The target is a bacterial cell wall hydrolase SleB domain-containing protein.

Target sequence: MMSFIEGVLWLTLNIYHEARSEPQIGKLAVAHVTLNRALEKNQSVEEVVTAPYQFSWTFTKNSYLPREPEAFKECFRTALKAMISPDFTNGATYYHRKDIHPAWADSLTYVAQWGDHKFYRR

Starting binder: KKSFYDMIDEKYRNFKSKFKNFKKTSKKDGFSKEDVFEKLFDLIMDFFFEMFTIIEKPSDDSDDDDDDDFNDHEDIKLFIKIMEAAFEMFLLL

Modelled complex:
């Protein structure tokens, strides 16, 4: 069983790589997408974050360890907040940059845009 | 020449000292729980990036370095375990 701290740290790492330059609300939204996927699949945060095809940063060698300590700290604060706050994303489990139009977005329910990303639920 | 273990040991001893001093100070100063967590987090992050520097320090082409024993995923797991242990030290002490 993953400890609470270990779960927070994996969530932090995912926010860092997916959204470290996003505003707080965007970081929170990515955090909730991650938690929503974990709940949906009955998986730990580590399992969701490291699963194939979930998050692209897990397949690039030079992006694994955080190199920006202040950005990592902000993502850690965000991860903690997300874990103790209600999901404001209405169950979102997908997102994409606002500048693109992936085909899958047409078949999902649009929730909102937070930061530079648009969020969707099934 | 300082060995890899000597460098880790020195950083760990320094971290433990700062941590114990903070624990004493936080009880006397009446810090809020949020302030205590923030300061603890800063101490742990400082320790992590000192350790990260040691792990990355063999930047030369040594054939028998950590590259043979670890990949990027193992480095992440090590990072997470070290951070978890540091947080647990505070919570238990």

All structures and binding outcomes here are computational predictions, and none has been measured.

Problem: Trial 1 makes three binder mutations, p.Phe49Leu, p.Lys77Arg and p.Glu84Ala. Phe49, in helix 2, touches target Pro69. In helix 3, Lys77 rests on target Trp10, while Glu84 hydrogen-bonds to target Ser3 beside Ile5 and Glu6. Is the variant predicted to be less sticky?

Solution: No, it is predicted to be stickier, and becomes the current lead. In a shifted pose, Leu49 touches target Pro66, Pro69 and Phe72, Arg77 forms a salt bridge with target Glu46, and Ala84 fits against target Ile5 and Glu6. Removing repulsion between two acids plausibly helps, though any of the three mutations could contribute.

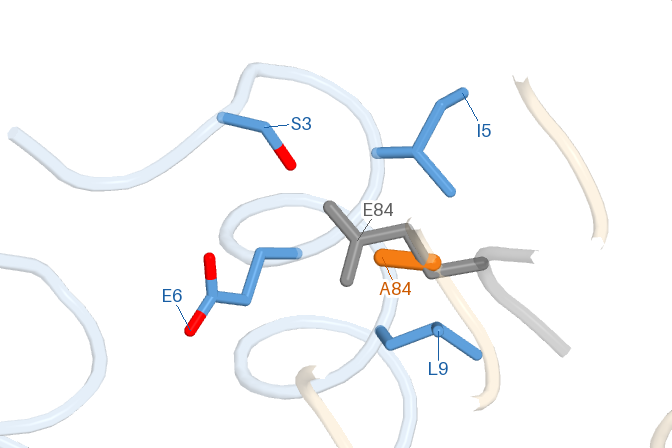
The p.Glu84Ala site, with the old side chain gray, the new one orange, and target Ser3, Ile5, Glu6 and Leu9 blue. Dashes in these pictures mark polar contacts in a single prediction; the text goes by what most predictions agree on, which may be fewer bonds.

Problem: Trial 2 combines p.Asp42Trp, p.Glu56Tyr and p.Ile76Val. Binder Asp42 and Glu56, in helix 2, form salt bridges with target Lys73 and Arg67 respectively. Binder Ile76, in helix 3, touches target Trp10 and Tyr64. Is predicted binding stronger or weaker?

Solution: Much weaker, and no reliable pose emerges. Losing two acids that complement positive target residues is a likely cost.

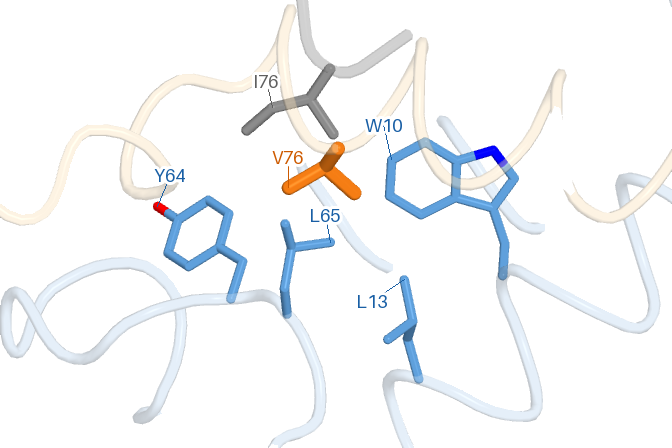
The p.Ile76Val site with target Trp10, Leu13, Tyr64 and Leu65.

Problem: Trial 3 brings p.Asp46Glu, p.Glu56Ile and p.Ile80Val. Binder Asp46 pairs with target Lys73, and binder Glu56 with target Arg67. Ile80, in binder helix 3, lies against target Glu6, Leu9 and Trp10. Do these mutations raise predicted binding?

Solution: They don't; they lower it. The binder cannot be placed with confidence, so a lost salt bridge and reduced hydrophobic bulk are only possible explanations.

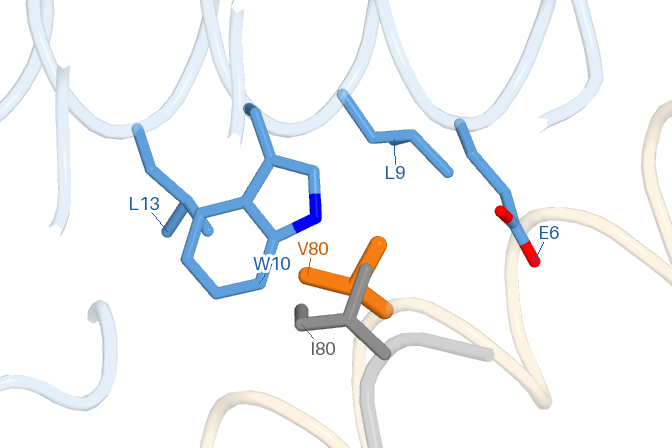
The p.Ile80Val site with target Glu6, Leu9, Trp10 and Leu13.

Problem: Trial 4 tests p.Phe48Asp, p.Leu49Asn and p.Asp69Ile. Binder Phe48 touches target Leu9, Phe72 and Phe76, and its neighbor Leu49 meets target Pro66, Pro69 and Phe72. Binder Asp69 has no consistent partner. Is the variant predicted to bind more tightly than the current lead?

Solution: No, about as tightly, so the lead stays. Asp48 lies against target Leu65 and Pro66, while Asn49 and Ile69 make no lasting contact. The binder shifts, pairing its Glu34 with target Arg77 and setting its Phe37 on target Lys73 and Phe76, which may offset the lost packing.

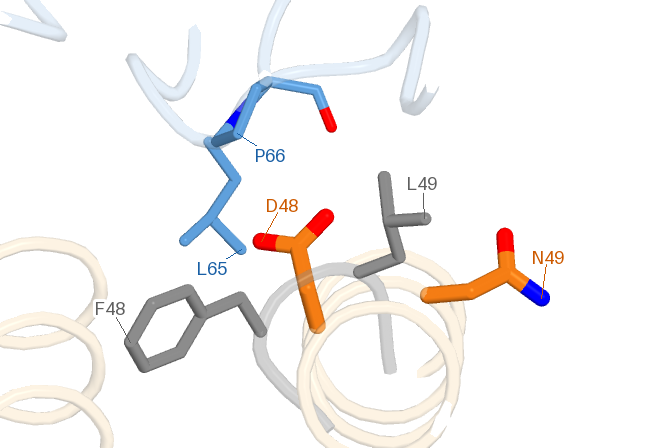
The p.Phe48Asp and p.Leu49Asn sites with target Leu65 and Pro66, the old binder overlaid on the new pose.

Problem: Trial 5 pairs p.Ile55Val with p.Phe87Arg. Ile55, in binder helix 2, touches target Tyr64, and Phe87, in binder helix 3, covers target Ile5. Does the modelled binder become less sticky?

Solution: Yes, far less sticky, with no dependable pose. Arginine's charge probably suits the nonpolar target Ile5 poorly, although the smaller valine may also matter.

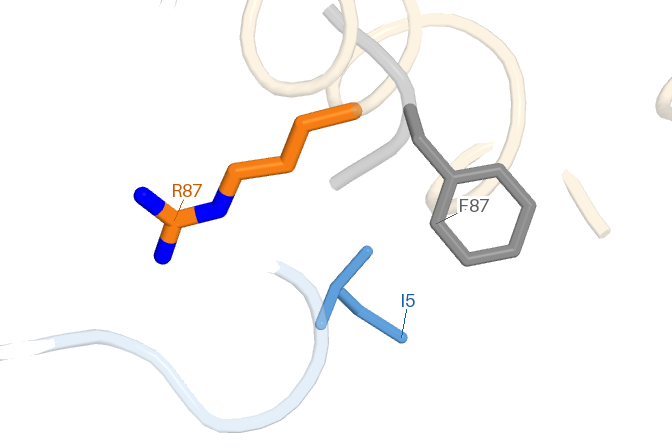
The p.Phe87Arg site with target Ile5, the variant overlaid on the earlier pose.

Problem: Trial 6 introduces p.Ile55Phe, p.Asp75Ser and p.Ile76Thr. Both binder isoleucines touch target Tyr64, with Ile76 also reaching target Trp10. Binder Asp75 has no regular contact. Which word fits the expected binding, stronger or weaker?

Solution: Weaker. Phe55 rests on target Leu65, Ser75 stays unengaged, and Thr76 keeps both aromatic partners. A polar hydroxyl may suit those rings less well, and binder Met83 also loses target Leu9.

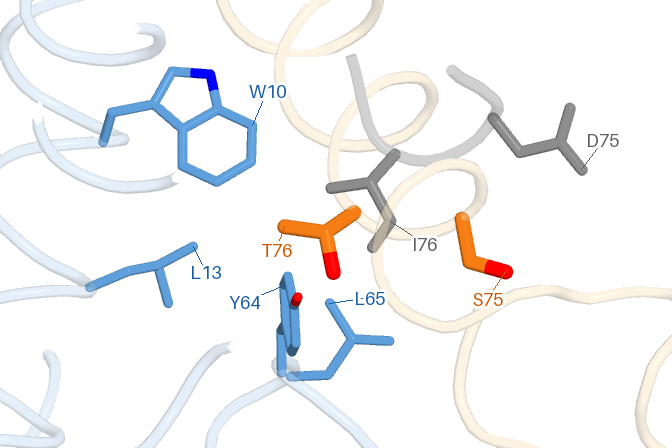
The p.Ile76Thr and p.Asp75Ser sites with target Trp10, Leu13, Tyr64 and Leu65.

Problem: Trial 7 makes p.Phe41Val and p.His73Lys. Phe41, in binder helix 2, nestles among target Lys73, Phe76 and Arg77. His73, in binder helix 3, touches target Phe59. Does the pair raise computed binding?

Solution: It doesn't; it lowers it. Val41 keeps the same neighbors, and the binder's new Lys73 leans on target Tyr64. Valine probably fills the space less well than a broad ring, though its effect is not isolated.

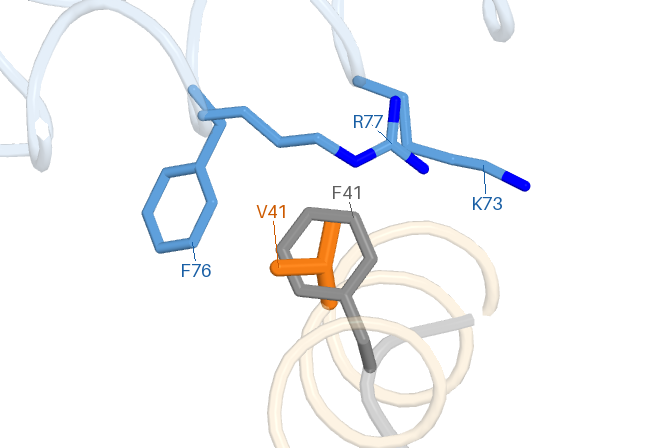
The p.Phe41Val site with target Lys73, Phe76 and Arg77.

Problem: Trial 8 combines p.Glu38Tyr, p.Asp69Ser and p.Ile76Pro. Binder Glu38, in helix 2, forms a salt bridge with target Arg77. Binder Asp69 is unengaged, and Ile76 touches target Trp10 and Tyr64. Is the variant expected to bind more tightly than the current lead?

Solution: No, less tightly. The pose moves, with Tyr38 against target Arg77 and Leu80, Ser69 free, and Pro76 beside the same two rings. The lost charge pair and proline's tendency to disrupt helices are both plausible causes.

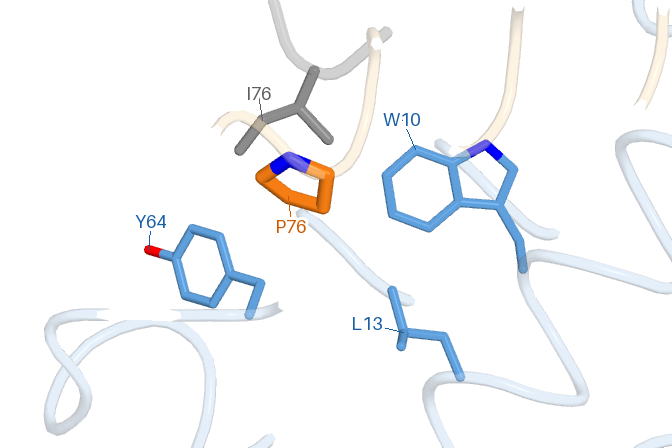
The p.Ile76Pro site with target Trp10, Leu13 and Tyr64.

Problem: Trial 9 tests p.Leu49Ala, p.Glu56Arg and p.Ala84Asp. Binder Leu49 touches target Pro66, Pro69 and Phe72, binder Glu56 pairs with target Arg67, and binder Ala84 adjoins target Ile5 and Glu6. Is the binder predicted to become less sticky?

Solution: Yes, much less sticky, and its placement is uncertain. In the lead's pose, Arg56 would face target Arg67 and Asp84 would face target Glu6, suggesting repulsion at both sites.

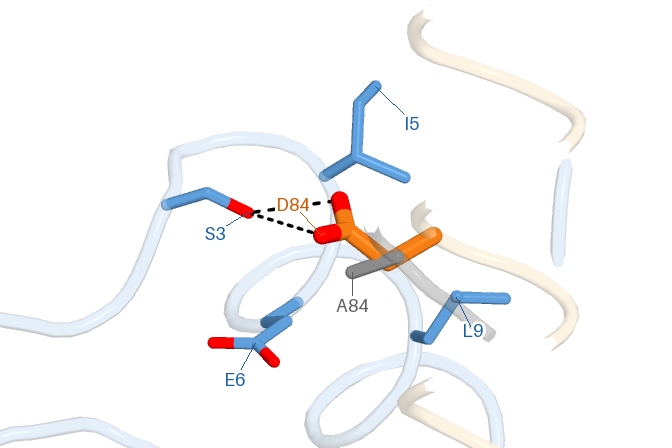
The p.Ala84Asp site with target Ser3, Ile5, Glu6 and Leu9.

Problem: Trial 10 changes binder helix 3 with p.Phe70Lys and p.His73Gln. Phe70 has no stable partner, while His73 touches target Phe59. Is predicted binding stronger or weaker?

Solution: Much stronger, and this becomes the current lead. Gln73 hydrogen-bonds to target Tyr64 and the backbone of target Thr58. Its amide can both donate and accept hydrogen bonds, which probably suits this polar spot. Lys70 makes no lasting contact, but replacing an unused hydrophobic group could help indirectly.

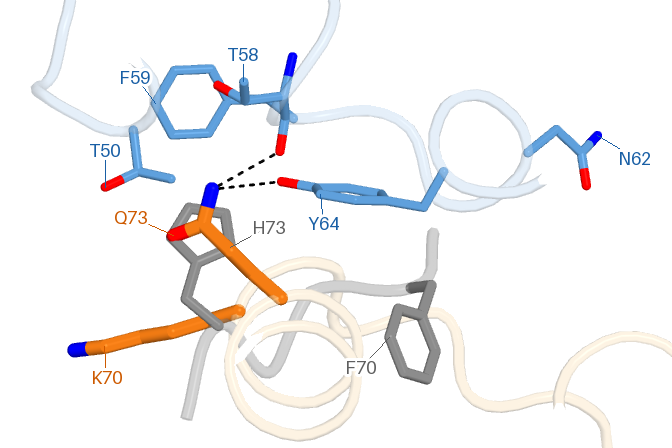
The p.His73Gln and p.Phe70Lys sites with target Thr50, Thr58, Phe59, Asn62 and Tyr64.

Problem: Trial 11 brings p.Phe41Ile, p.Asp66Asn and p.Glu88Ile. Binder Phe41 meets target Lys73, Phe76 and Arg77, while binder Asp66 is an unengaged loop residue. Glu88, in binder helix 3, hydrogen-bonds to target Ser3 and touches target Ile5. Do these mutations raise modelled binding?

Solution: They don't; they lower it sharply. Ile41 misses target Lys73, Asn66 stays free, and Ile88 trades the hydrogen bond for packing against target Met1, Met2 and Ile5. The pose shifts, and binder Phe48 loses target Leu9, Phe72 and Phe76, suggesting that the hydrophobic center fits less well.

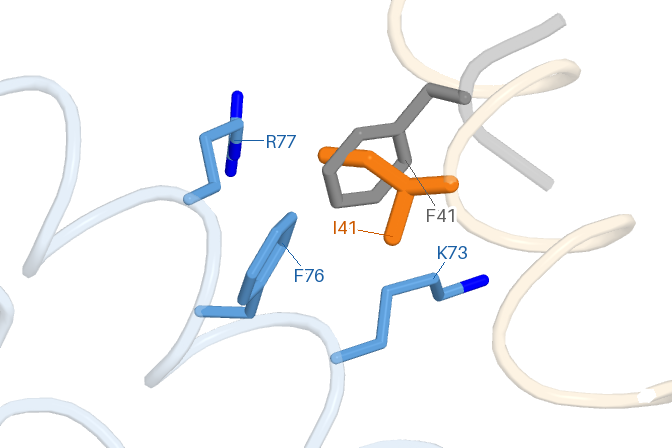
The p.Phe41Ile site with target Lys73, Phe76 and Arg77.

Problem: Trial 12 makes p.Phe41Tyr, p.Glu56Ala and p.Lys81Arg. Binder Phe41 sits among target Lys73, Phe76 and Arg77, and binder Glu56 now touches target Leu65. Lys81, in binder helix 3, pairs with target Glu6. Is the variant predicted to bind more tightly than the current lead?

Solution: No, far less tightly. Tyr41 adds hydrogen bonds to the target backbone at Lys73 and Arg77, Ala56 still touches target Leu65, and Arg81 keeps the salt bridge. Binder Phe48 and Phe52 lose some packing, but the contacts do not readily explain so large a drop.

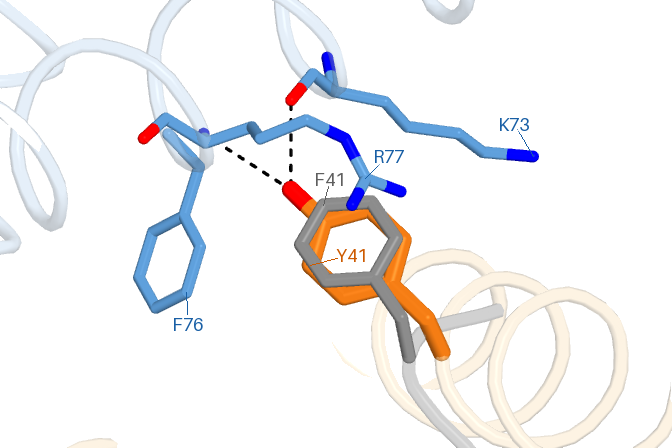
The p.Phe41Tyr site with target Lys73, Phe76 and Arg77.

Problem: Trial 13 combines p.Asp69Pro, p.Gln73Lys and p.Ile76Thr. Binder Asp69 grazes target Phe59, binder Gln73 hydrogen-bonds to target Thr58 and Tyr64, and binder Ile76 rests on that same tyrosine. Is the binder expected to become less sticky?

Solution: Yes, much less sticky. In an altered pose, Pro69 is unengaged, Lys73 only brushes target Thr50, and Thr76 touches target Trp10 and Tyr64. Losing glutamine's hydrogen bonds is a likely contributor.

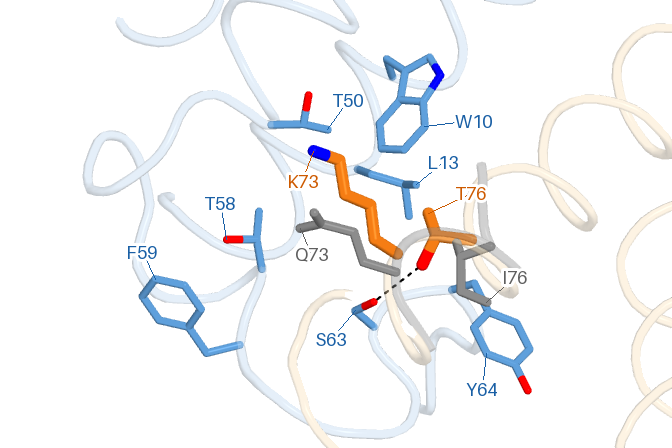
The p.Ile76Thr and p.Gln73Lys sites with target residues including Trp10, Thr50, Thr58 and Tyr64.

Problem: Trial 14 tests p.Glu38Gln, p.Leu49Ile and p.Ile80Leu. Binder Glu38 pairs with target Arg77, binder Leu49 meets target Pro66, Pro69 and Phe72, and binder Ile80 touches target Leu9 and Trp10. Which describes the computed binding, stronger or weaker?

Solution: Weaker. Ile49 keeps its partners, but neutral Gln38 hardly reaches target Arg77, and Leu80 loses target Leu9. The missing salt bridge and altered hydrophobic shape could each be responsible.

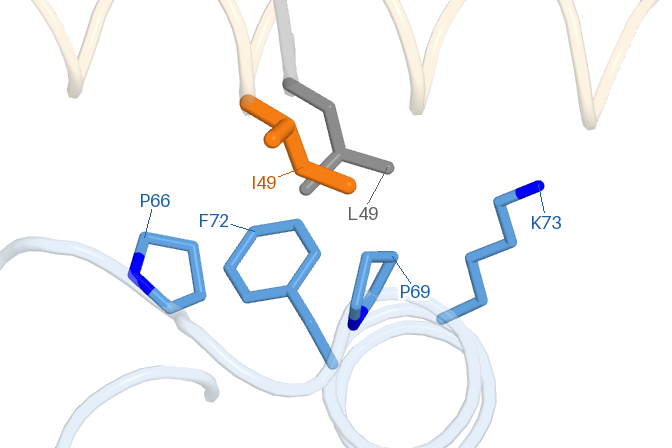
The p.Leu49Ile site with target Pro66, Pro69, Phe72 and Lys73.

Problem: Trial 15 introduces p.Phe52His, p.Asp67Gly and p.Phe87Glu. Phe52, in binder helix 2, contacts target Leu13, Pro66 and Phe72. Binder Asp67 is a loop residue without a steady partner, and Phe87 covers target Ile5. Does this set raise predicted binding?

Solution: It doesn't; it lowers it greatly, leaving no trustworthy pose. Putting polar or charged groups where two rings met nonpolar surface is the likely problem.

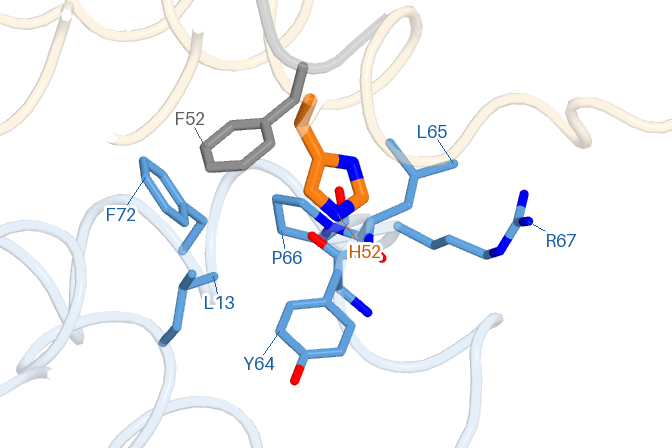
The p.Phe52His site with target residues including Leu13, Pro66 and Phe72, the variant overlaid on the earlier pose.

Problem: Trial 16 makes p.Phe52Val, p.Asp69Ser and p.Ile80Val. Binder Phe52 lies against target Leu13, Pro66 and Phe72, binder Asp69 skims target Phe59, and binder Ile80 meets target Leu9 and Trp10. Does the modelled variant bind more tightly than the current lead?

Solution: No, far less tightly. Val52 touches only target Leu65, Ser69 is free, and Val80 meets target Glu6, Leu9 and Trp10. The binder shifts, and its Met45 loses target Lys73 and Phe76. The two valines may be too small to preserve the fit.

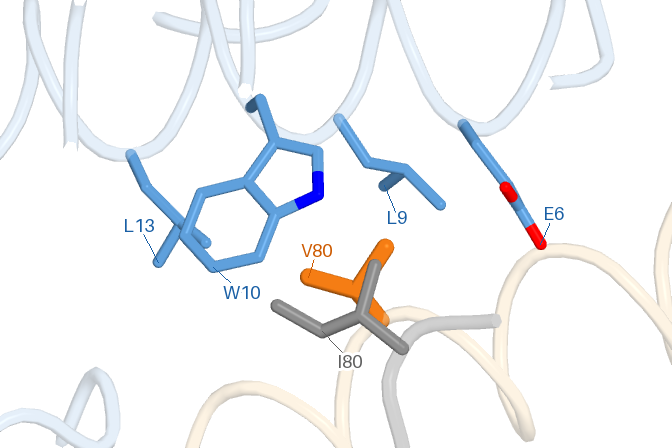
The p.Ile80Val site with target Glu6, Leu9, Trp10 and Leu13.

Problem: Trial 17 combines p.Asp61Asn, p.Asp69Pro and p.Ile80Phe. Binder Asp61, in a loop, has no regular contact, while Asp69 grazes target Phe59. Binder Ile80 touches target Leu9 and Trp10. Is the binder predicted to become less sticky?

Solution: No, it is predicted to be stickier, and takes over as the current lead. Phe80 keeps target Leu9 and Trp10 and adds target Leu13 and Tyr64, while Asn61 and Pro69 make no lasting contact. The larger ring probably fills this hydrophobic patch better, although removing two acids could also help.

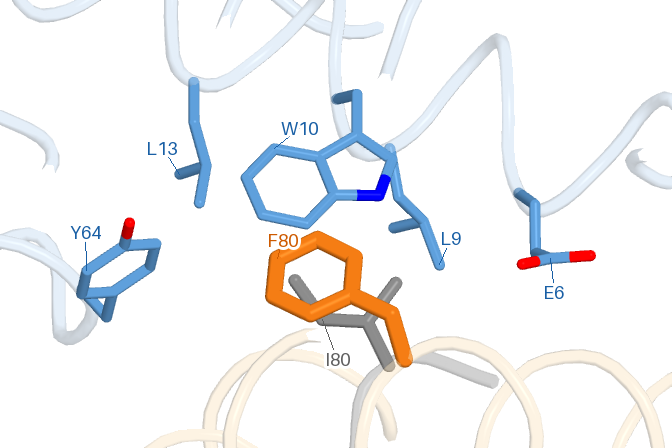
The p.Ile80Phe site with target Glu6, Leu9, Trp10, Leu13 and Tyr64.

The best design overall is the trial 17 variant, predicted to bind far better than the start and with a confidently modelled interface. It carries p.Phe49Leu, p.Asp61Asn, p.Asp69Pro, p.Phe70Lys, p.His73Gln, p.Lys77Arg, p.Ile80Phe and p.Glu84Ala.

Final binder: KKSFYDMIDEKYRNFKSKFKNFKKTSKKDGFSKEDVFEKLFDLIMDFFLEMFTIIEKPSDNSDDDDDDPKNDQEDIRLFFKIMAAAFEMFLLL

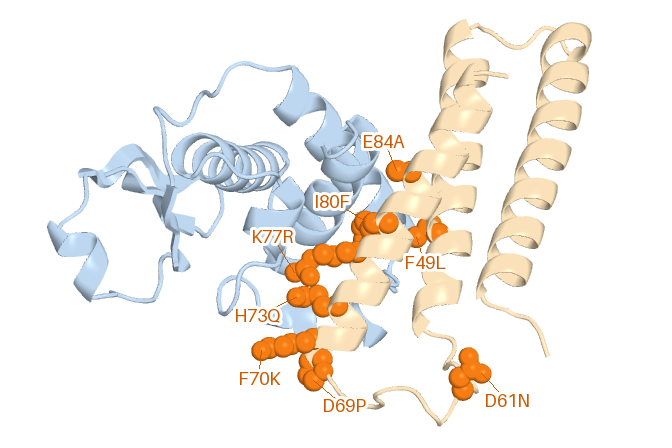
The final complex, with the target pale blue, the binder pale orange, and side chains that differ from the start as orange spheres.

The predictions favor two binder helices with a bulky hydrophobic center, though each preference is inferred from grouped mutations. Binder Phe41 and Met45 cover the area around target Phe76, binder Phe52 and Phe80 share target Leu9, Leu13 and Tyr64, binder Ile76 meets target Trp10 and Tyr64, and binder Phe87 covers target Ile5. Binder positions 48 and 49 appear more forgiving.

Around that center, the predictions favor binder acids at 38, 42 and 56, facing target Arg77, Lys73 and Arg67, and basic residues at 77 and 81, facing target Glu46 and Glu6. They also favor a hydrogen-bonding glutamine at binder position 73 and a small, neutral residue at 84. On the binder, they argue against replacing Phe41, even with tyrosine, shrinking positions 52, 76 or 80, charging position 87, putting lysine at 73, and setting like charges opposite the target's own.